# Side-chain requirements of a minibinder for a bacterial phosphatase domain

The site on this target, a bacterial protein containing a tyrosine-specific protein phosphatase domain, posed a problem of mixed chemistry. Acidic loops lay near nonpolar side chains and basic residues, and a 65-residue minibinder had to accommodate all of them with one face.

Target: MENIFWVFEKRLAGRPGPDEVPWDLGEIYGAGFRAILSLENNVDPAEIKNFGFEYLLAPMPDEIPPDDNSISAYKRLLPGAIDFIDVQISKGLPVLVHCHAGMDRTGMAIACFLVRHRGMAPKEALSKVRMTRPVALTSAGYEAAYFAVASSLV

Starting binder: QKMTKEERRRYRRRKAYFFVKLLENGLAALSPEEFEEMKRILDLMGQDPDEFLRRVEEARRKRRQ

Modelled complex:
């Protein structure tokens, strides 16, 4: 499936949102996904839940560069969002994470999940995400914001 | 001066386009016009074009391994 960036094959992937790259929930389900984490409110949550996905909406700021309010919001919101990822994967339910572009917020959430729930050093987690999504966290200020947020998780 | 939401979406889309095109096809894939647009987009995002190109080259090297 195009535009899917698997960080853990058949377990955890990122994607652009459906308003950037249209999606079909049947195709997402057929690809093995059973849970969706939305980091932007660019979806129909009722449609996703009615299709049968485990679902969380955790909208996050997308400013370039992120300001202090954005970094505070990431620190506040990411623990719950990445705990959702961990819960679903622990149940054997593959997780799809998206924002609008599938770059900065998606990259941040997946990398922070690796730090908090897989014990990776922040640099190692960033490298792993960038293996499949090289543009992840490359917008101005996002790498620095990620390190600030990830350090609060160790 | 802050970018609007639509500007941020467009610039992320164009940056991802340029990165993927360069990753798959190298610098020759961009017309001179596209190369100048890439530099404008990176400047608006506060990003050094040389650093962007280094990241592309690093990703190309890793794909060949």
């Amino acid at each position: 499936m195009e535009n899917i960036f698997w960080v853990f094959e058949k377990r955890l992937a990122g994607r652009p949102g459906p308003d950037e790259v249209p999606w079909d929930l049947g195709e997402i389900y057929g690809a093995g996904f059973r849970a969706i984490l939305s980091l932007e409110n660019n979806v129909d949550p009722a449609e996703i839940k009615n299709f049968g996905f485990e679902y969380l909406l955790a909208p996050m700021p997308d400013e370039i560069p992120p300001d202090d309010n954005s970094i505070s919001a990431y620190k506040r919101l990411l623990p719950g969002a990445i705990d959702f990822i961990d819960v679903q994967i622990s149940k054997g339910l593959p997780v799809l994470v998206h924002c609008h572009a599938g770059m900065d917020r998606t990259g941040m959430a997946i990398a922070c999940f690796l730090v908090r729930h897989r014990g990776m050093a922040p640099k190692e987690a960033l490298s792993k995400v960038r293996m499949t999504r090289p543009v992840a966290l490359t917008s101005a200020g996002y790498e620095a914001a990620y390190f600030a947020v990830a350090s609060s998780l160790v | 001066q802050k970018m609007t939401k639509e500007e941020r979406r467009r610039y992320r889309r164009r940056k991802a386009y340029f990165f993927v095109k360069l990753l798959e096809n190298g610098l020759a894939a961009l017309s001179p016009e596209e190369f100048e647009e890439m530099k404008r987009i990176l400047d608006l995002m506060g990003q050094d074009p040389d650093e962007f190109l280094r990241r592309v080259e690093e990703a190309r090297r890793k794909r060949r391994q």

All structures were computed, and the effect of each replacement was inferred from the modelled interface rather than measured. Each design was made from, and compared with, the best one so far, called the baseline. Replacements always refer to the binder.

## Helix 1 and the acidic loops

The first design carried R9F+K62A. Binder Arg9 had formed salt bridges with target Asp19 and Glu40 and rested against His100, while binder Lys62, in helix 3, only grazed target Ser127. The predicted interaction was essentially undisturbed, and the baseline was kept. Phe9 retained the His100 contact, Ala62 made no lasting contact, and binder Lys5 gained a salt bridge to target Asp62. The charge at position 9 therefore seemed dispensable in this setting.

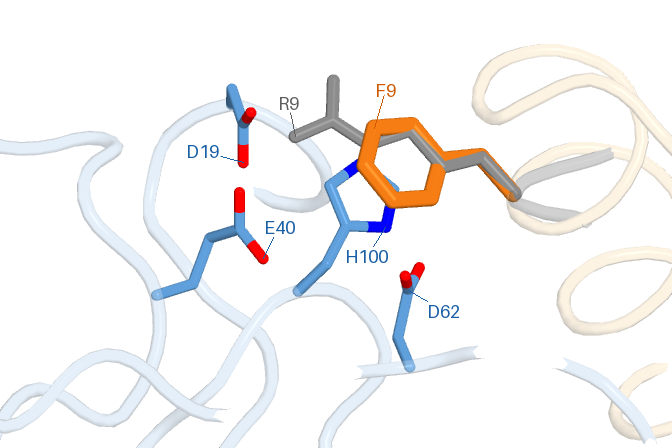
R9F near target Asp19, Glu40 and His100, with the old side chain gray, the new one orange and target residues blue. The close-ups each come from a single predicted structure, whose polar contacts are dashed; the discussion ignores those that don't recur across predictions.

K5Y+R9E+R12D+R55V replaced Arg9 along with Lys5, which paired with target Glu40, and Arg55, which lay near the like-charged target Arg130. It also replaced Arg12, which formed salt bridges with target Asp62 and Asp104, hydrogen-bonded to the Asp62 backbone and Tyr142, and lay against Ile64, Ala101 and Met103. This variant was predicted to be a far weaker binder than the baseline. No reliable binding mode emerged, plausibly because the new carboxylates faced an already acidic surface.

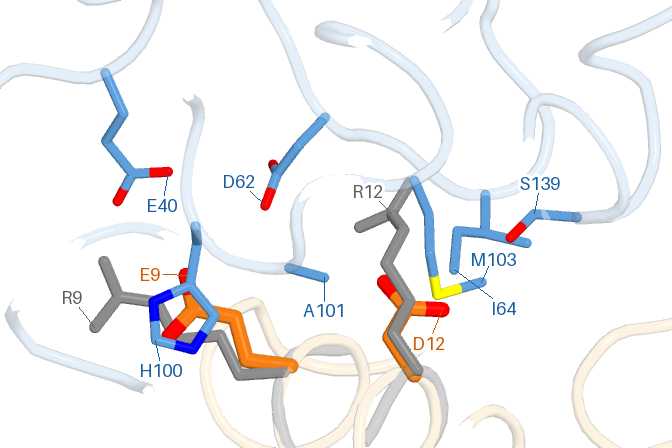
R12D and R9E laid onto the earlier pose, near target Glu40, Asp62 and His100.

K2I+R12L removed the salt bridge from binder Lys2 to target Asp67, together with the guanidinium group of Arg12. Carrying this pair, the binder was greatly impaired in predicted binding and could not be placed with confidence. Leucine could suit the nonpolar neighbors of position 12 but offers nothing to the aspartates, a likely cause, although Lys2 changed too.

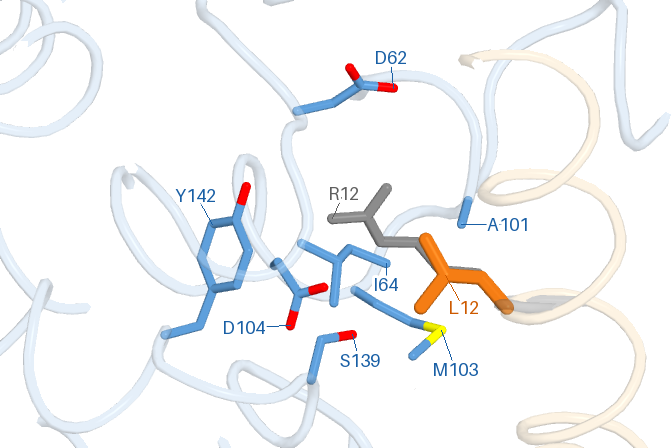
R12L laid onto the earlier pose, among target Asp62, Ile64, Met103 and Asp104.

In R8K+L23I, binder Arg8 had lain along target Asp62, Glu63 and Ile64, pairing with both acids and hydrogen-bonding to the Asp62 backbone. Binder Leu23 had no persistent target contact. These conservative replacements sharply weakened predicted binding, leaving the pose uncertain. Lysine may not reproduce the broad hydrogen-bonding reach of arginine, or the β-branched isoleucine may have disturbed helix 1.

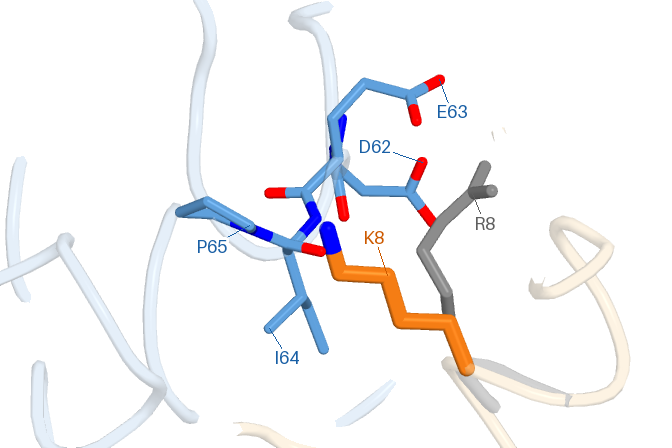
R8K laid onto the earlier pose, beside target Asp62, Glu63, Ile64 and Pro65.

## The target's Asp62–Ile64 loop and Thr138

R8A+K15A truncated Arg8 and also Lys15, which had lain against target Thr138 and hydrogen-bonded to its side chain and backbone. The predicted interaction was undermined. Ala8 kept only target Ile64, and Ala15 brushed Val135. Binder Arg9 and Arg12 lost their salt bridges to target Asp19 and Asp62, respectively. Binder Lys2 and Met3 made new contacts with target Glu63 and Ile64, apparently too little to compensate. The contacts did not explain why alanine at position 8 left a defined pose when the lysine design had not.

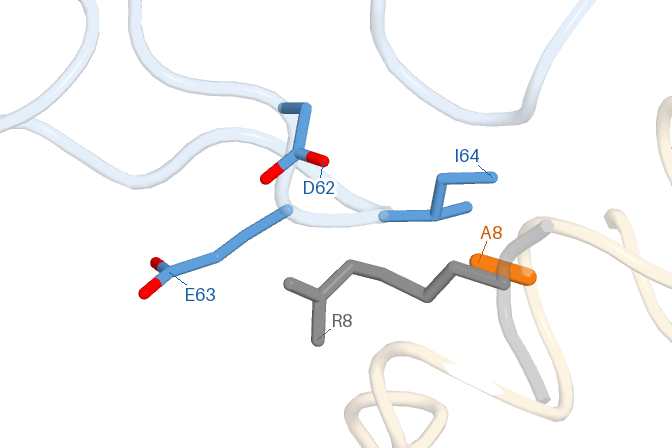
R8A beside target Asp62, Glu63 and Ile64.

M3D+K5N+R9Y+K15Q altered Met3, which touched target Ile64, and the basic residues that had engaged target Asp19, Glu40 and Thr138. The variant was expected to bind far more weakly and had no dependable pose. Since an aromatic residue had been tolerated at position 9, the cumulative loss of positive charge was a likelier cause than tyrosine alone.

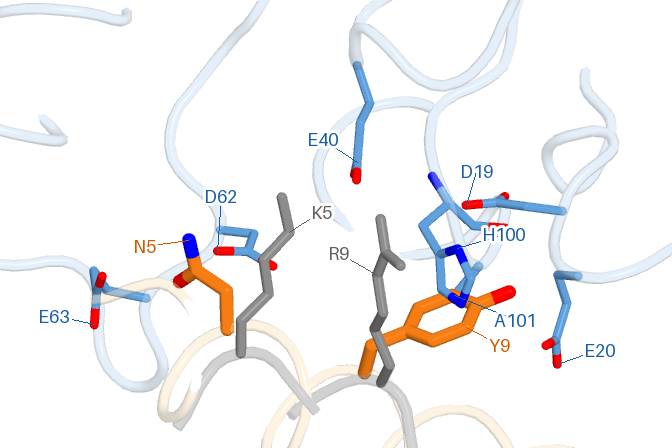
R9Y and K5N laid onto the earlier pose, near target Asp19, Glu40 and His100.

K2L+R12L+K15D+F19E changed Lys2, Arg12 and Lys15 again, plus binder Phe19, which had covered target Pro134 and Val135. Modelled binding was severely impaired, and no convincing complex formed. The design both withdrew cations from the interface and set a carboxylate where a ring had met nonpolar residues, and either could have contributed.

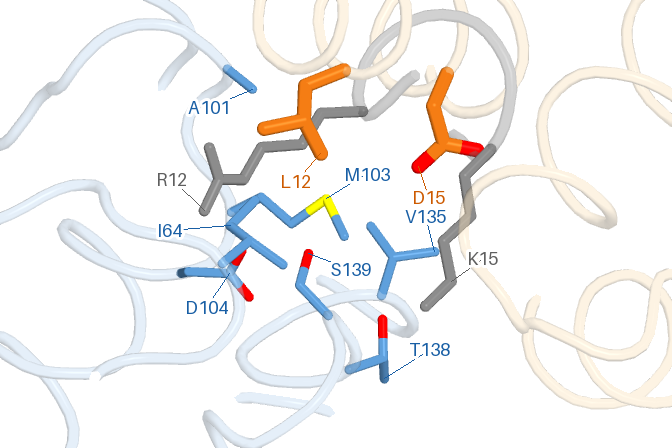
R12L and K15D near target Ile64, Met103, Asp104 and Thr138.

R8W+R12F substituted aromatic rings for the arginines that converged on target Asp62. This greatly weakened predicted binding, and the binder's position was unresolved. Bulk and flat surfaces were apparently no substitute for charged hydrogen-bond donors here.

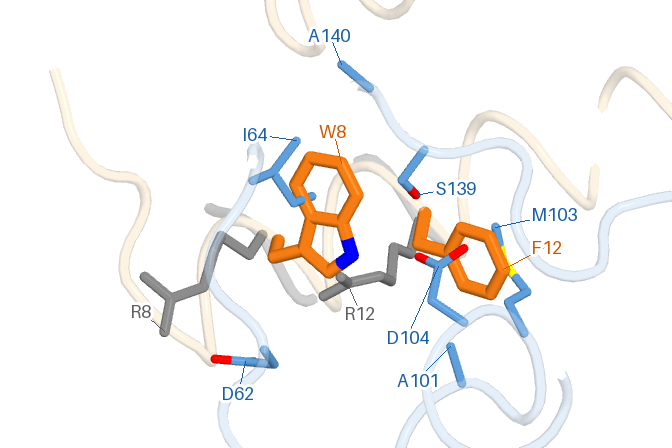
R12F and R8W laid onto the earlier pose, near target Asp62, Ile64 and Asp104.

K5Q+R8H+L23F+M45L affected the partners of target Glu40 and the Asp62 loop, the non-contacting Leu23, and Met45 of helix 2, which touched target Ser139. The computed interaction was badly undermined, with no trustworthy pose. Short, mostly neutral histidine probably served the acidic loop poorly, but its effect was not isolated. The starting binder remained the baseline.

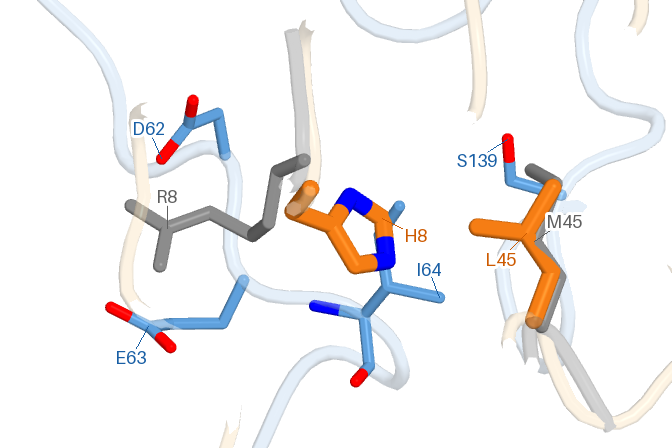
R8H and M45L laid onto the earlier pose, near target Asp62, Glu63, Ile64 and Ser139.

## The target's His100 and Arg133–Val135 loop

R9H+V20M replaced Arg9, the partner of target Asp19, Glu40 and His100, and binder Val20, which had no steady contact. The variant was predicted to be a stronger binder and became the baseline. His9 gave up the salt bridges but lay against target His100 and hydrogen-bonded to it. The longer Met20 reached target Pro134, as binder Leu23 now did too. A broader nonpolar contact was a plausible source of the gain, though neither replacement was tested alone.

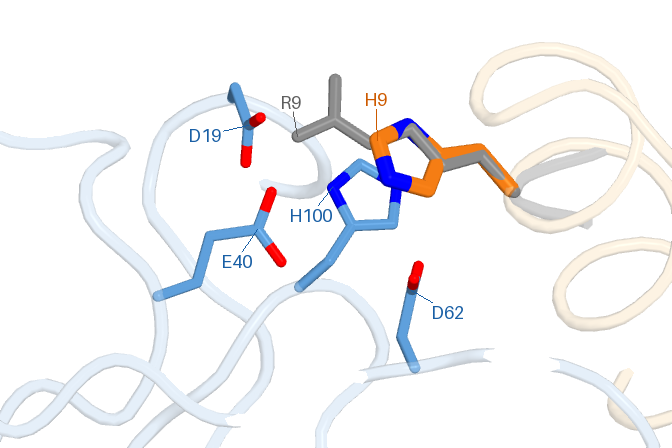
R9H near target Asp19, Glu40, Asp62 and His100.

K2Q+R13S+F19H+L23E was built on this new baseline, in which Lys2 paired with target Glu63, Arg13 paired with target Glu20, and Phe19 and Leu23 lay against the target's Pro134 patch. Predicted binding was impaired. Gln2 lost contact, Ser13 made only a hydrogen bond to target Glu20, His19 stayed on Pro134 and Val135, and Glu23 merely skimmed Pro134. Binder Arg12 also lost its salt bridge to target Asp62. Weaker charge pairing and a more polar cover for the patch probably shared the blame.

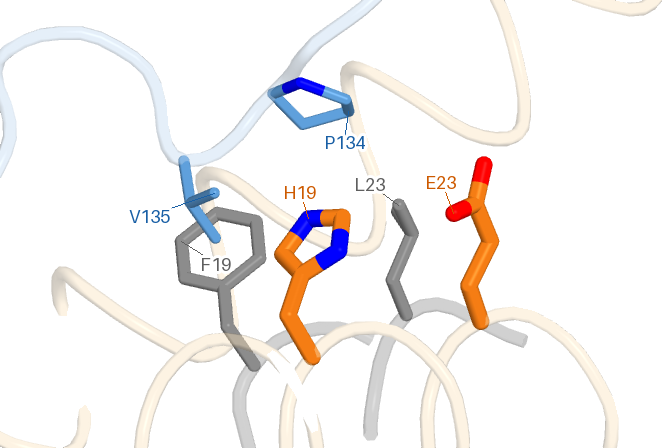
F19H and L23E beside target Pro134 and Val135.

A16E changed a single helix 1 residue that had touched only target Val135. It improved predicted binding and was carried forward. Glu16 lay against target Met103 and Val135 and formed a salt bridge with Arg133, although binder Lys15 loosened its hold on target Thr138 and moved against Ser139. Glutamate appeared to suit both features of this spot, with methylene groups for the nonpolar residues and a carboxylate for the arginine.

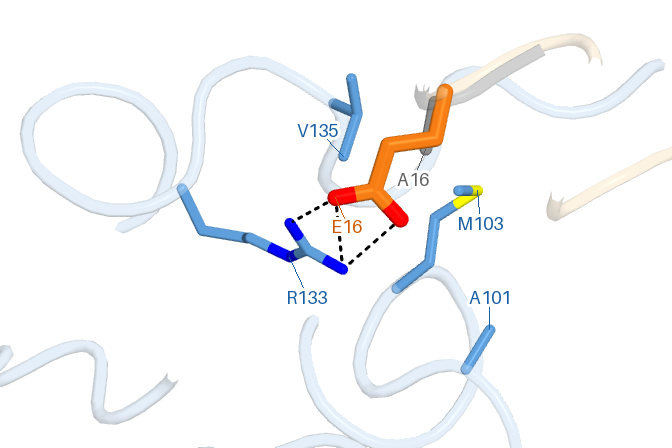
A16E among target Ala101, Met103, Arg133 and Val135.

E16N then put a shorter, neutral amide in place of the glutamate that reached target Met103, Val135 and Arg133. The predicted interaction was severely undermined, and Glu16 was retained. The binder adopted a different pose, with Asn16 hydrogen-bonded to target Asp62 and the Met60 backbone. Because alanine had supported the original pose, losing the salt bridge was unlikely to be the whole cause. Asparagine may also fit the nonpolar surroundings poorly, and it favors helices less.

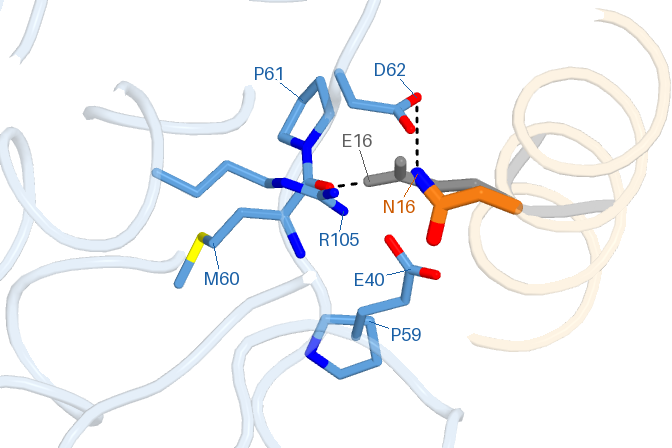
E16N with the old binder laid onto the new pose, near target Met60, Pro61 and Asp62.

## The center and rim of the site

R12K+R13K preserved the charges of Arg12, between target Asp62 and Asp104, and Arg13, paired with target Glu20. The variant was a weaker predicted binder than the baseline. Lys12 kept target Asp104, Ile64 and Met103 but lost Asp62, Ala101 and Tyr142. Lys13 touched target Glu20 without a salt bridge, and binder Lys5 lost target Glu40. A single ammonium group at position 12 seemed unable to span the partners that guanidinium had connected.

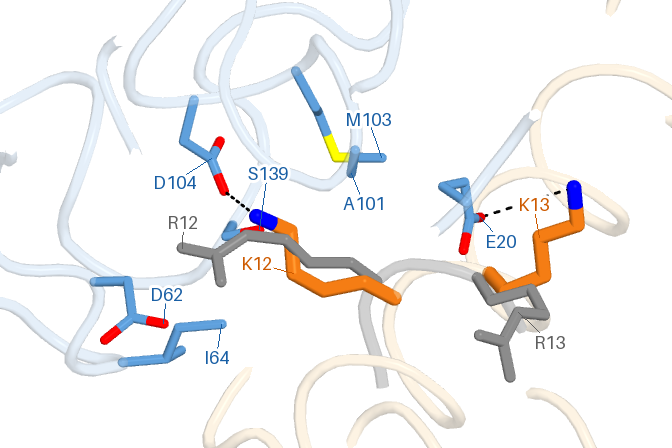
R12K and R13K near target Glu20, Asp62, Ile64 and Asp104.

L23E was next examined alone, replacing the leucine against target Pro134. The binder was greatly impaired in computed binding. Glu23 still touched the proline, but binder Lys5, Arg12 and Lys15 lost polar links to target Glu40, Asp62 and Thr138, respectively. Unlike Glu16, this carboxylate found no cationic partner and may have shifted the helix. Why the penalty exceeded that of the earlier design containing L23E, made on a different baseline, was unclear.

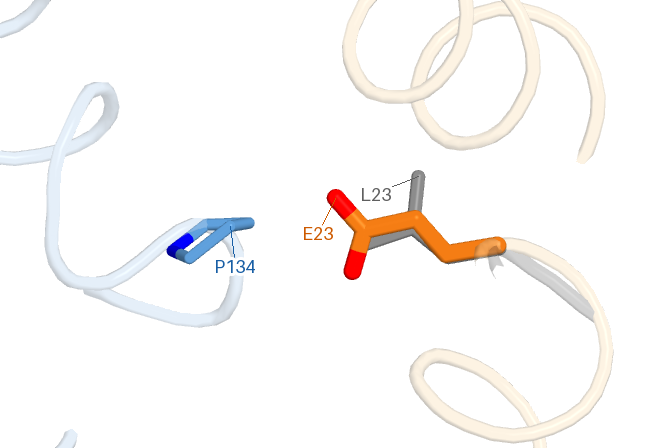
L23E beside target Pro134.

M3L+H9R+R12K+Q47E changed Met3, which grazed target Ile64; His9, against target His100; the central Arg12; and Gln47, which touched target Ala140 and hydrogen-bonded to the Thr138 backbone. The combination greatly weakened predicted binding. Arg9 engaged target Glu40 and His100, but Leu3 lost contact, Lys12 again missed target Asp62 and Tyr142, and Glu47 lost the backbone hydrogen bond, which a carboxylate cannot donate. Binder Lys5 and Arg8 also released target Glu40 and Glu63. These losses probably outweighed any benefit at position 9.

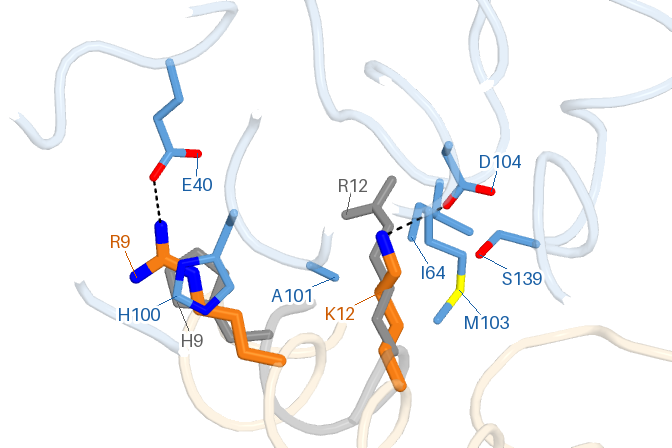
R12K and H9R near target Glu40, His100, Met103 and Asp104.

H9R+R55K+K62L+R64A combined the same replacement beside target His100 with changes in helix 3. There, binder Arg55 had paired with target Glu143 close to Arg130, Lys62 had hydrogen-bonded to target Ser127, and Arg64 had no stable contact. The predicted interaction was reinforced, and this design became the baseline. Arg9 formed salt bridges with target Asp19 and Glu40 and hydrogen-bonded to His100. Lys55 kept target Glu143 and added Thr138, though it stayed near Arg130. Leu62 settled against target Ser127, Arg130 and Met131, while Ala64 made no steady contact. Renewed charge pairing and nonpolar contact from helix 3 could both have helped.

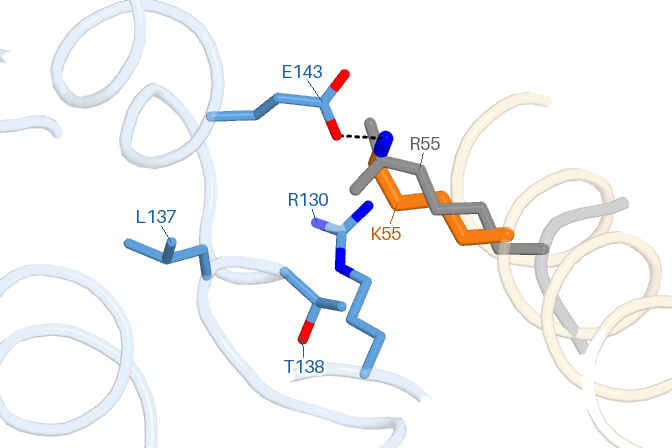
R55K among target Arg130, Leu137, Thr138 and Glu143.

## What the predictions favor at this site

That last design was the best overall. It differed from the start by A16E+V20M+R55K+K62L+R64A, had a confidently modelled interface, and was predicted to bind far better.

Final binder: QKMTKEERRRYRRRKEYFFMKLLENGLAALSPEEFEEMKRILDLMGQDPDEFLRKVEEARRLRAQ

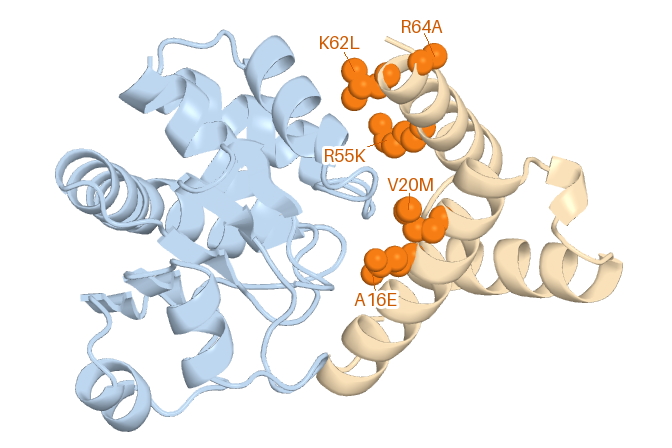
The final complex, with the target pale blue, the binder pale orange and side chains that differ from the start as orange spheres.

The predictions favored a helix 1 that is basic toward the target's acidic loops and nonpolar toward its Pro134 and Val135. Binder Arg8 and Arg12 carried the core, engaging target Asp62, Glu63, Asp104 and Tyr142. Every design that replaced either fared worse, even with lysine, although always alongside other changes. Binder Lys5 and Arg13 supplied cations for target Glu40 and Glu20, while Lys15 and Gln47 donated hydrogen bonds to target Thr138. Position 9 was more permissive, accepting arginine, histidine or phenylalanine against target His100.

Farther along, the models favored glutamate at binder position 16, facing target Arg133, and nonpolar side chains at 19, 20 and 23. Leucine at binder position 62, against target Met131, belonged to the best combination but was not tested alone. They disfavored acidic or nonpolar replacements for the core arginines, broad loss of positive charge from helix 1, asparagine at position 16, and a carboxylate at position 23.